# Shaping a minibinder for an enolase superfamily enzyme

A helical surface that mixes greasy side chains with acids, bases and other polar groups poses a chemical problem: a binder must cover the nonpolar parts without leaving buried polar groups unpartnered. Here that surface belongs to an Actinomycetes enzyme of the enolase superfamily, related to L-alanine-DL-glutamate epimerase. All structures and binding outcomes below are computed, not measured.

Target sequence: MPSPHIDRVDVAVYTVPTAGPEADGTLQWDATTAVVVHAYADGITGLGWTYSSPAAATIIAAHLRDVVVGRDVTDIPGTVEAMTQACRNYGTRGLVAQAISAVDIALWDLRARLQEMSLTVLFGACRSTVPIYGSGGFTNLDDDELAEQVDEWRDAGCAAMKIKIGQCWGHEYDRDLVRVNRLRDLAGDGVELMVDANGGYSTGQARRVGAALDHLAVTWFEEPVSSDDIEGLAAVRSAVRCDVAAGEYIADRYEARRLAPVVDCLQLDVTRCGGYSGWLAAANIAAAHNLDVSAHCAPALHVPVAATIPRLRHLEYFIDHVRLEAELFTGVPIPDDGQLRADTANYGHGMTLSADAEKYREECAR

Starting binder, 78 residues in three helices: NDDNEDFINLIEALLERAQERYARRARSRSSSSSSELEEEEDFIEFLAALLEKMRNSSDDDDYEEAREEFREYLRRHF

A model of the two together, with the target as the first chain:
Amino acid sequence: MPSPHIDRVDVAVYTVPTAGPEADGTLQWDATTAVVVHAYADGITGLGWTYSSPAAATIIAAHLRDVVVGRDVTDIPGTVEAMTQACRNYGTRGLVAQAISAVDIALWDLRARLQEMSLTVLFGACRSTVPIYGSGGFTNLDDDELAEQVDEWRDAGCAAMKIKIGQCWGHEYDRDLVRVNRLRDLAGDGVELMVDANGGYSTGQARRVGAALDHLAVTWFEEPVSSDDIEGLAAVRSAVRCDVAAGEYIADRYEARRLAPVVDCLQLDVTRCGGYSGWLAAANIAAAHNLDVSAHCAPALHVPVAATIPRLRHLEYFIDHVRLEAELFTGVPIPDDGQLRADTANYGHGMTLSADAEKYREECAR
Amino acid sequence: NDDNEDFINLIEALLERAQERYARRARSRSSSSSSELEEEEDFIEFLAALLEKMRNSSDDDDYEEAREEFREYLRRHF
């Protein structure tokens, strides 16, 4: 009997309001959208998702589904290539990469469930737990709201905490520094402080802020300038003592290669980089540069692939996605003393869509 | 106001940390040059003067000037 073939791919869109408005230095939002994929073979279902717009669901329905259906479940590399080729004329990064990532995750989950293995075992984990860091600290929080987040991260066992900076496109960086100083007071001297500017500064602004961050003992300066500005990242990295990090927008191995020489830690996001397939390719590039790797957002999806990284730094425990994943899915990992456990008992990644997710479902995709 | 007090607290923290860095560098035989010590000393003197200006004022315009002086110092020196 030949290997199982994919017989159906379904897509649905879920939009979850945030608890209140959220902001960084350059954007604000009040809802988060998950595009959820189910892939089917031999009565088994695989689950994947990305955090994107409903447009990614349209890409899956219009351009990816027919490419994937009928393919051998075990030939994920060929299926990824076929999806990429189908989208060549539309561009294969951005929304297309997010759509492909959701499908890829579902296909790996499907394959692992058909083989009666966890993804942790299938990918070959080198660790049983992955460390997390607390992440949120939106620029629109007041002092009491920030203090509440710090308490939650402390209760989860986080040894590192990250807030957003880059307010007003970097024009008010003295306010950014005030917030960093507040975080130090709340967290204490034993906690690693991290900041994320989301590309909000110019190179000159980032150097000046970085000098003050170094005095405040900050150890991680994420996307101080746009990650499209390779020369700007290199210039900031050479000027500051804290680690410079970037990579949340990496959509393929070529972008990973371009970014690796100019950062101190490479970030990767399975919901954007081509799924688990994209992560495994990009992680090998990071290894060739002797870089630490950190997982960006989507903590529940990252555990099995983060567990494969010998030079893993940590996994982002992003407050918005933590809340959203608990609302949409069953089986999400729960932190124990600042760690998430790599699941070896359940098949796939161990998660399923919750019946409670229906209340967030949009009517736009099938 | 509370925003002005938070800025004072930042300048106090930076000053304390700069003084600690200066003391560490002054003791270290392997990592500091006279140029690096001089730059840190200039920063310490600037922060102390800025702090004194703010502590001696109750005028919101003086605090706004202090914020601009801080940003200008960083622009010129970093």
């Amino acid at each position: 009997m030949p290997s199982p073939h994919i017989d159906r791919v379904d897509v649905a869109v879920y939009t979850v309001p945030t608890a209140g408005p959220e902001a960084d230095g350059t954007l604000q939002w009040d809802a988060t959208t998950a595009v959820v994929v189910h892939a089917y073979a031999d009565g088994i279902t695989g689950l994947g998702w990305t955090y994107s717009s409903p447009a990614a669901a349209t890409i899956i329905a219009a351009h990816l589904r027919d490419v994937v259906v009928g393919r051998d479940v075990t030939d994920i590399p060929g299926t990824v290539e076929a999806m990429t080729q189908a989208c060549r004329n539309y561009g294969t990064r951005g929304l297309v990469a997010q759509a492909i990532s959701a499908v890829d995750i579902a296909l790996w989950d499907l394959r692992a469930r058909l083989q009666e293995m966890s993804l942790t075992v299938l990918f070959g984990a080198c660790r049983s737990t992955v460390p997390i860091y607390g992440s949120g600290g939106f620029t629109n929080l007041d002092d009491d709201e920030l203090a509440e987040q710090v308490d939650e991260w402390r209760d989860a066992g986080c040894a590192a905490m990250k807030i957003k900076i880059g307010q007003c496109w970097g024009h008010e960086y003295d306010r950014d520094l005030v917030r960093v100083n507040r975080l130090r007071d709340l967290a204490g001297d034993g906690v690693e402080l991290m900041v994320d500017a989301n590309g909000g500064y110019s190179t000159g602004q980032a150097r000046r802020v970085g000098a003050a961050l170094d005095h405040l003992a900050v150890t991680w300066f994420e996307e101080p300038v746009s990650s499209d500005d390779i020369e700007g990242l290199a210039a900031v990295r050479s000027a500051v003592r804290c680690d410079v990090a970037a990579g949340e927008y990496i959509a393929d191995r070529y972008e990973a290669r371009r970014l690796a020489p100019v950062v101190d830690c490479l970030q990767l996001d399975v919901t954007r980089c081509g799924g688990y397939s994209g992560w495994l390719a990009a992680a090998n590039i990071a290894a060739a540069h002797n870089l630490d790797v950190s997982a960006h957002c989507a903590p529940a999806l990252h555990v099995p692939v983060a567990a494969t990284i010998p030079r893993l730094r940590h996994l982002e425990y992003f407050i918005d996605h933590v809340r959203l994943e608990a609302e949409l899915f069953t089986g999400v990992p729960i932190p124990d003393d600042g760690q998430l456990r790599a699941d070896t008992a359940n098949y796939g990644h161990g998660m399923t869509l919750s019946a409670d997710a229906e209340k967030y479902r949009e009517e736009c995709a099938r | 106001n509370d925003d002005n007090e938070d800025f004072i607290n930042l300048i106090e923290a930076l000053l304390e940390r700069a003084q600690e860095r200066y003391a560490r560098r002054a003791r270290s035989r392997s990592s500091s040059s006279s140029s690096e010590l001089e730059e840190e000393e200039d920063f310490i003197e600037f922060l102390a003067a800025l702090l004194e200006k703010m502590r001696n004022s109750s005028d919101d315009d003086d605090y706004e000037e202090a914020r601009e002086e801080f940003r200008e110092y960083l622009r010129r020196h970093f």

Each design mutates the template, meaning the best binder so far, and is compared with it. Mutated positions always belong to the binder.

## R21Q

Q: R21, in helix 1, lies against target H215 and hydrogen-bonds to it, close to the like charge of target R241. Does R21Q improve predicted binding, or is it a liability?

A: Neither; it's neutral. Glutamine keeps the hydrogen bond but loses both the packing and the nearby repulsion, changes that may offset each other. The template stays.

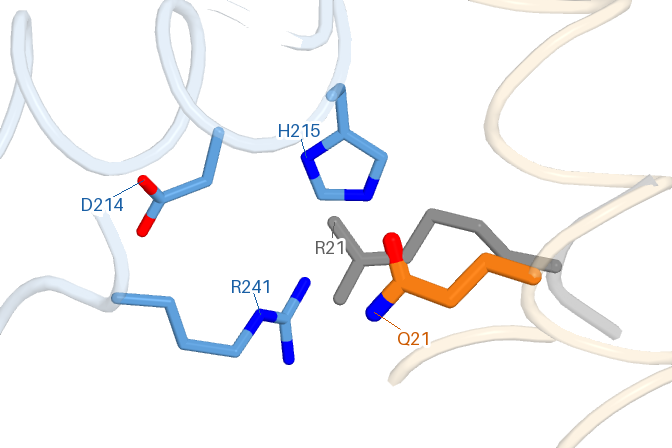
R21Q beside target D214, H215 and R241, with the old side chain gray, the new one orange and target residues blue. In every panel, a dashed line is a polar contact in that particular model; the text follows the consensus of the predictions, so the two can differ.

## R21L

Q: R21L replaces that same contact with target H215. Is it a predicted improvement or a regression?

A: Neither; it performs on par and is not kept. Leucine rests on H215 without hydrogen bonding, suggesting that this bond is dispensable. Elsewhere, binder L14 reaches H215, while binder L10 loses target N181 and binder R17 loses its salt bridge to target D189.

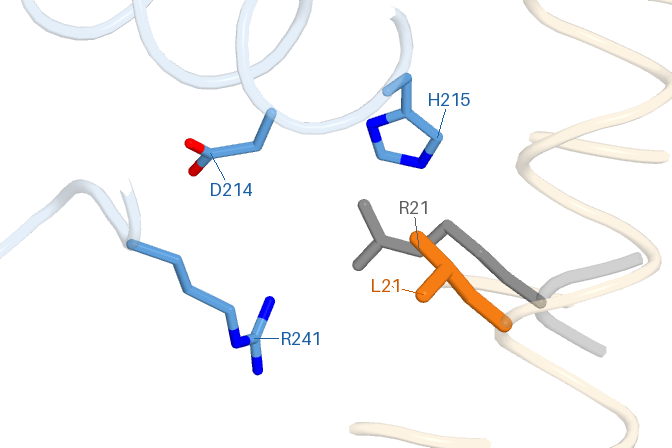
R21L with target D214, H215 and R241.

## R71K+F78Y

Q: R71, in helix 3, contacts target Y173 and forms a salt bridge with D174. The terminal F78 lies on target R208 and A211, with a backbone hydrogen bond to R207. Might R71K+F78Y be expected to bind more poorly?

A: No; it should bind better, and it becomes the template. Lysine preserves arginine's interactions and also nestles against D174. Tyrosine keeps the ring contacts and adds a hydrogen bond to target H215, although binder E40 loses its own. Binder F7 also meets target V178. Either mutation could account for the gain.

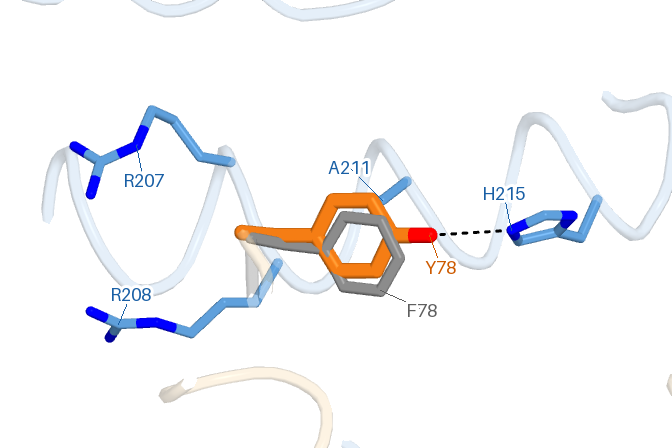
F78Y with target R207, R208, A211 and H215.

## N9S+R75H

Q: N9 only grazes target N181, and R75 leans on target R208. Does N9S+R75H help or hurt predicted binding?

A: Neither, so the template stands. Serine hydrogen-bonds to N181, and histidine to R208 while still lying against it. Such bonds may merely replace ones made with water.

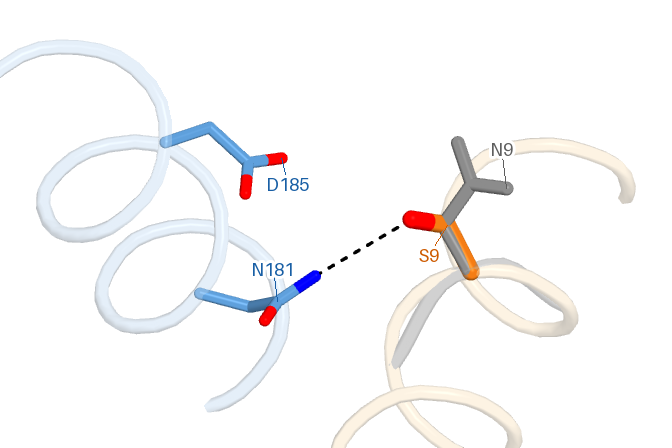
N9S with target N181 and D185.

## L74E

Q: L74, in helix 3, sits against target Y173 and R208. In modelled binding, is L74E an improvement or a regression?

A: A regression, and it is dropped. Glutamate still touches R208, but with no salt bridge, and exchanges packing on Y173 for a hydrogen bond. Binder F7 also loses target V178. The aromatic ring and arginine's hydrocarbon stem probably prefer a nonpolar neighbor.

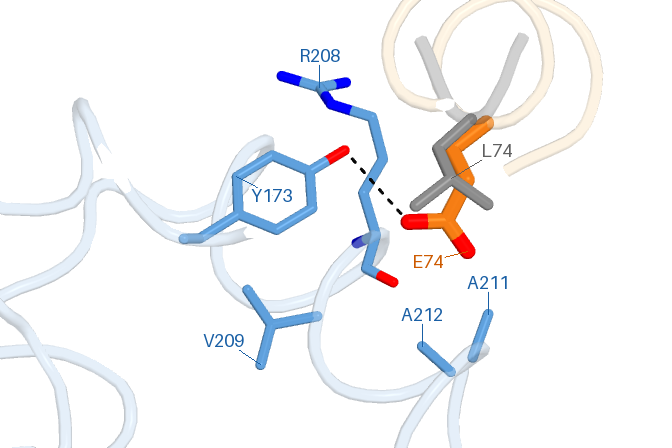
L74E with target Y173, R208, V209, A211 and A212.

## L10R+Y78W

Q: L10, in helix 1, nests among target L177, V178, N181 and L216. Y78 covers target R208 and A211 and hydrogen-bonds to R207 and H215. Might L10R+Y78W be expected to bind more poorly?

A: Yes, far poorer binding is expected, and the template stays. The binder cannot be placed reliably, so its contacts are unknown. Forcing a charge into a largely hydrophobic patch is a plausible cause, but the bulkier tryptophan may contribute.

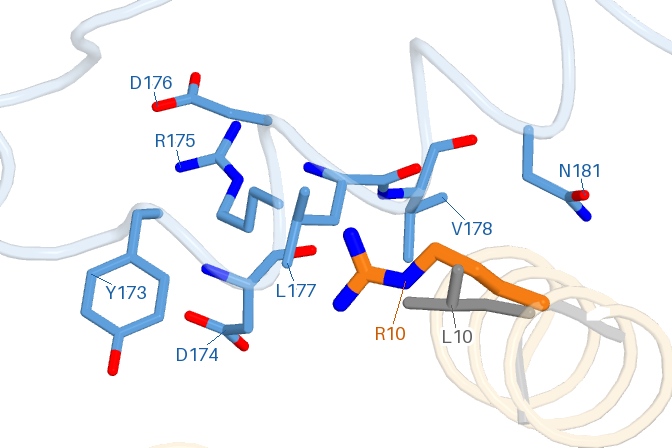
L10R overlaid on the template's pose, with target residues including L177, V178 and N181.

## K71A

Q: K71 lies along target Y173 and D174, making a backbone hydrogen bond to the first and a salt bridge to the second. Is K71A a predicted gain or a liability?

A: It's a liability and is discarded. Alanine hardly reaches Y173, and binder F7 slips off target V178. The position seems to benefit from a long side chain whose positive tip can meet D174.

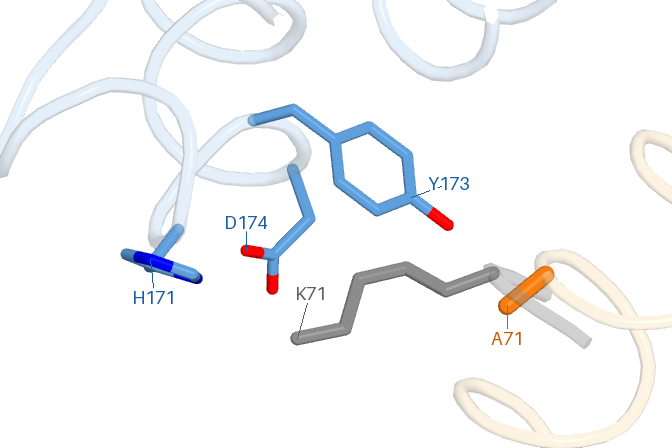
K71A with target H171, Y173 and D174.

## D6G+A13T

Q: In helix 1, D6 touches target V178 near the like-charged target D143, and A13 just brushes target N181. Is D6G+A13T predicted to advance on the template or fall behind?

A: It advances, and both mutations carry forward. Glycine gives up most contact with V178 but removes the acid near D143. Threonine fits against N181 and hydrogen-bonds to it. Less repulsion, a snugger fit, or both could explain the gain.

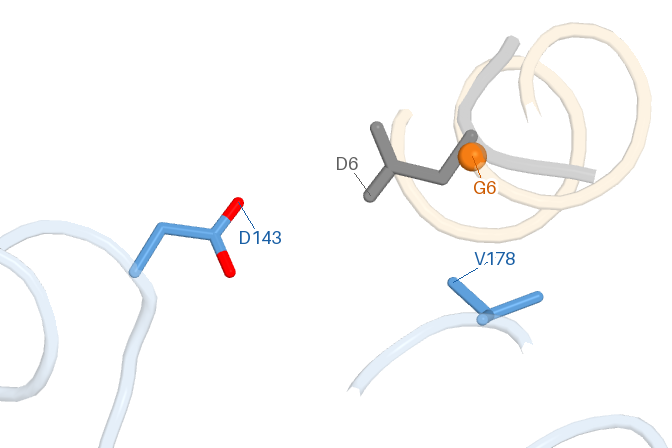
D6G with target D143 and V178.

## L14E+R17F

Q: L14 contacts target H215 and L216. R17 also touches L216, near the positive target R184. Might L14E+R17F be expected to bind more poorly?

A: Yes, far more poorly, so neither is kept. Glutamate touches and hydrogen-bonds to H215 but abandons L216, while phenylalanine lies against R184 and L216. Binder R21 loses its hydrogen bond to H215. An acid beside the greasy L216 may be costly, though the two mutations' effects cannot be separated.

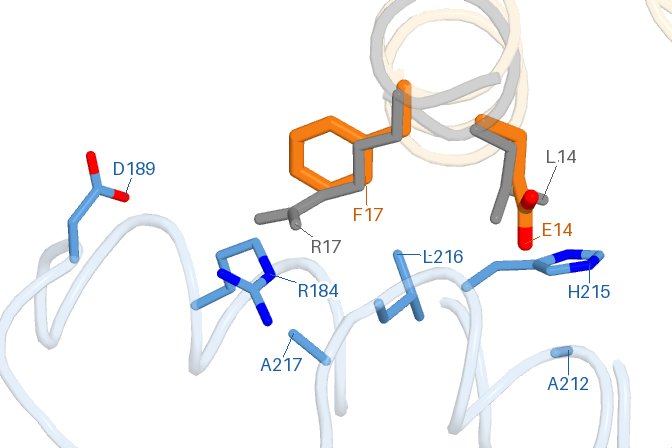
L14E+R17F with target residues including R184, H215 and L216.

## R17Q+F43H

Q: R17 rests on target L216, and F43, in helix 2, on target H215. Does R17Q+F43H improve predicted binding, or is it a liability?

A: It's a severe liability, and the template stands. Glutamine only skims H215, and the new histidine finds no lasting contact with the target. Losing packing at both positions probably outweighs any relief from repulsion with target R184.

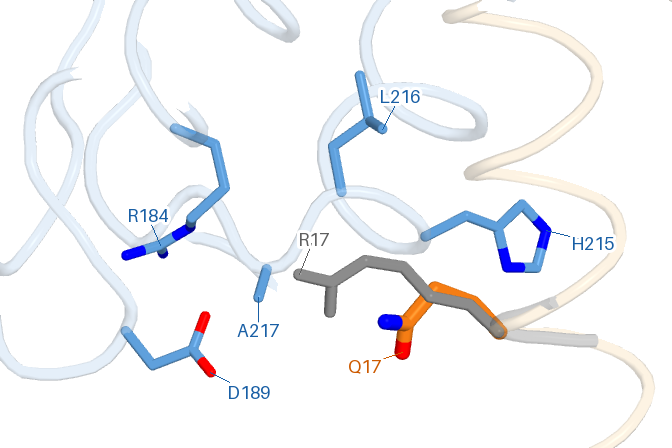
R17Q with target R184, D189, H215, L216 and A217.

## F7M+L10W

Q: F7 contacts target V178, while L10 meets target L177, V178, N181 and L216. In predicted binding, is F7M+L10W an improvement or a regression?

A: A large regression, and it is set aside. Methionine scarcely touches V178. Tryptophan keeps leucine's partners, but binder N9, R17 and F70 lose their contacts with target N181, L216 and L177, respectively. The large ring may wedge the surfaces apart, although F7M could share the blame.

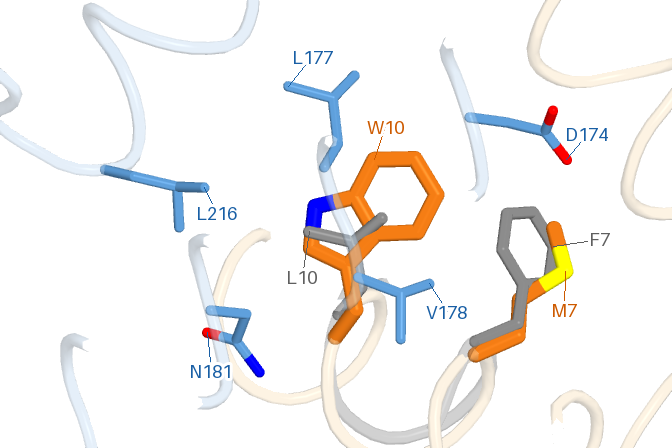
F7M+L10W with target D174, L177, V178, N181 and L216.

## K71Y+L74H

Q: K71 pairs with target D174 and touches Y173, and L74 lies on target Y173 and R208. Might K71Y+L74H be expected to bind more poorly?

A: Yes, much poorer binding is expected; the template stays. Tyrosine contacts and hydrogen-bonds to Y173 and D174 but cannot form a salt bridge. Histidine retains only R208, and binder R21 and Y78 lose their hydrogen bonds to target H215. This fits the earlier single mutations, which suggest that the charge at 71 and the nonpolar contact at 74 both matter.

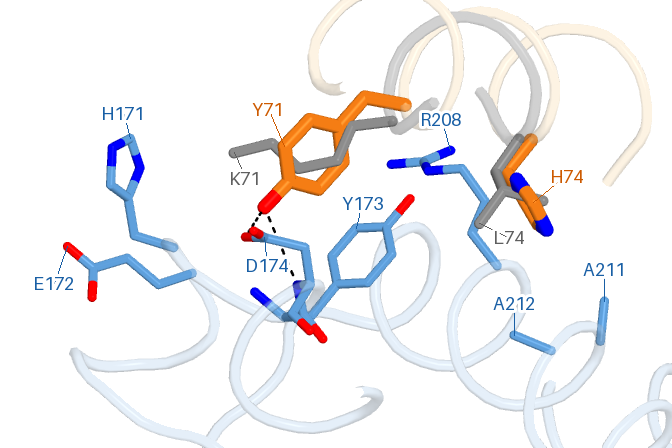
K71Y+L74H with target residues including Y173, D174 and R208.

## L14F+R17E

Q: L14 sits on target H215 and L216, and R17 touches L216 near target R184. Is L14F+R17E predicted to help or hurt binding?

A: It hurts and is not kept. Phenylalanine extends the contact to target A212, and glutamate turns repulsion with R184 into a salt bridge, though it leaves L216. These mostly attractive changes do not readily explain the decline.

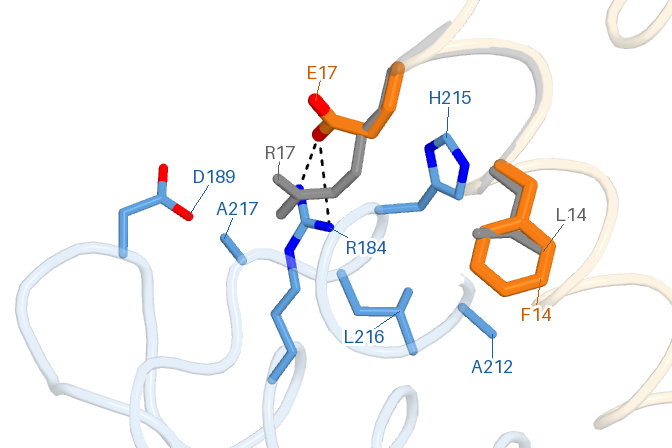
L14F+R17E with target residues including R184, A212, H215 and L216.

## R17F+F43G

Q: R17 borders target L216, and F43 lies against target H215. In modelled binding, is R17F+F43G an improvement or a regression?

A: A steep regression, with no dependable bound arrangement, so the template stands. Glycine removes the ring beside H215 and may loosen helix 2, but R17F could also be responsible.

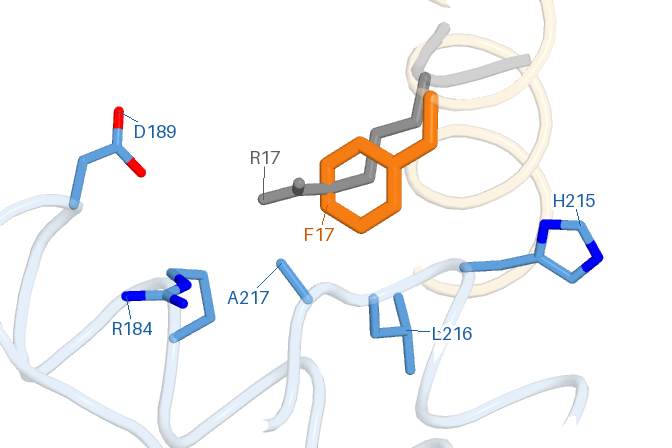
R17F overlaid on the template's pose, with target residues including R184, H215 and L216.

## R21I

Q: R21 still touches target H215 and hydrogen-bonds to it. Might R21I be expected to bind more poorly?

A: No; it should bind better, and it becomes the template. Isoleucine lies against H215. Binder E40 regains its hydrogen bond to H215 as Y78 loses one, binder T13 reaches target L216, and binder R17 shifts from L216 to H215. Leucine was neutral here on an earlier template, so hydrophobicity alone is not the explanation. Isoleucine's branched shape or the changed surroundings may matter.

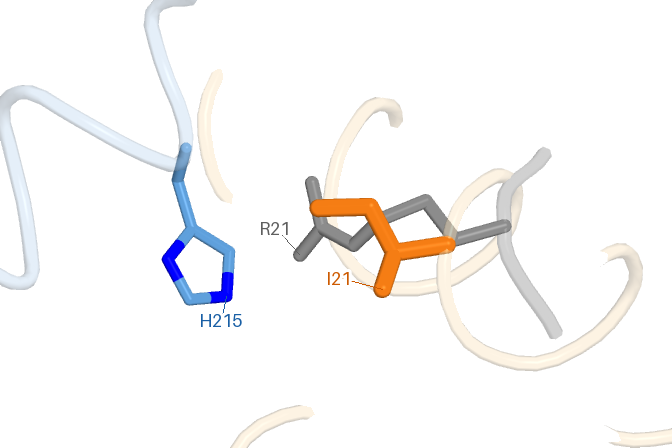
R21I with target H215.

## What this target wants

The best design carries D6G+A13T+R21I+R71K+F78Y. It is predicted to bind far better than the start, with a confidently modelled interface.

Final sequence: NDDNEGFINLIETLLERAQEIYARRARSRSSSSSSELEEEEDFIEFLAALLEKMRNSSDDDDYEEAREEFKEYLRRHY

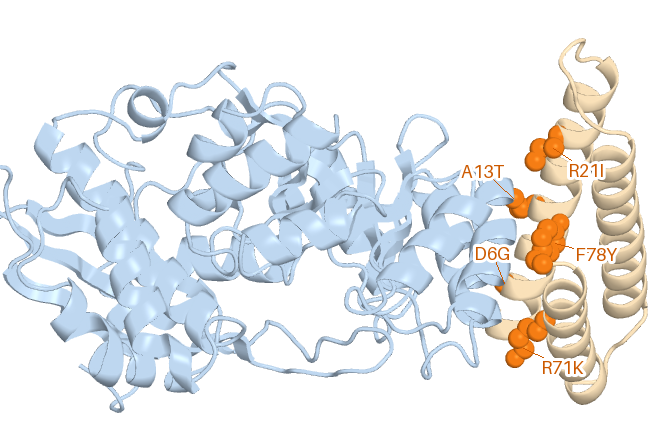
The final complex, with the target pale blue, the binder pale orange and side chains that differ from the start as orange spheres.

The predictions favor nonpolar contacts along helix 1: F7 on target V178, L10 in the target's L177, V178 and L216 patch, and L14 on L216. Around target H215 they favor the binder's I21 and F43, with R17 retained despite the nearby target R184. Every design replacing L10, L14, R17 or F43 fares worse, though always in a double mutation, which leaves individual roles uncertain.

On helix 3, single mutations support a long, positive side chain at 71 for target D174 and leucine at 74 for target Y173 and R208. Tyrosine at 78, threonine at 13 and glycine at 6 are favored as members of their pairs.

The predictions argue against charge or extra bulk at 10, a short residue at 71, polar residues at 74, and giving up packing for a new hydrogen bond or salt bridge.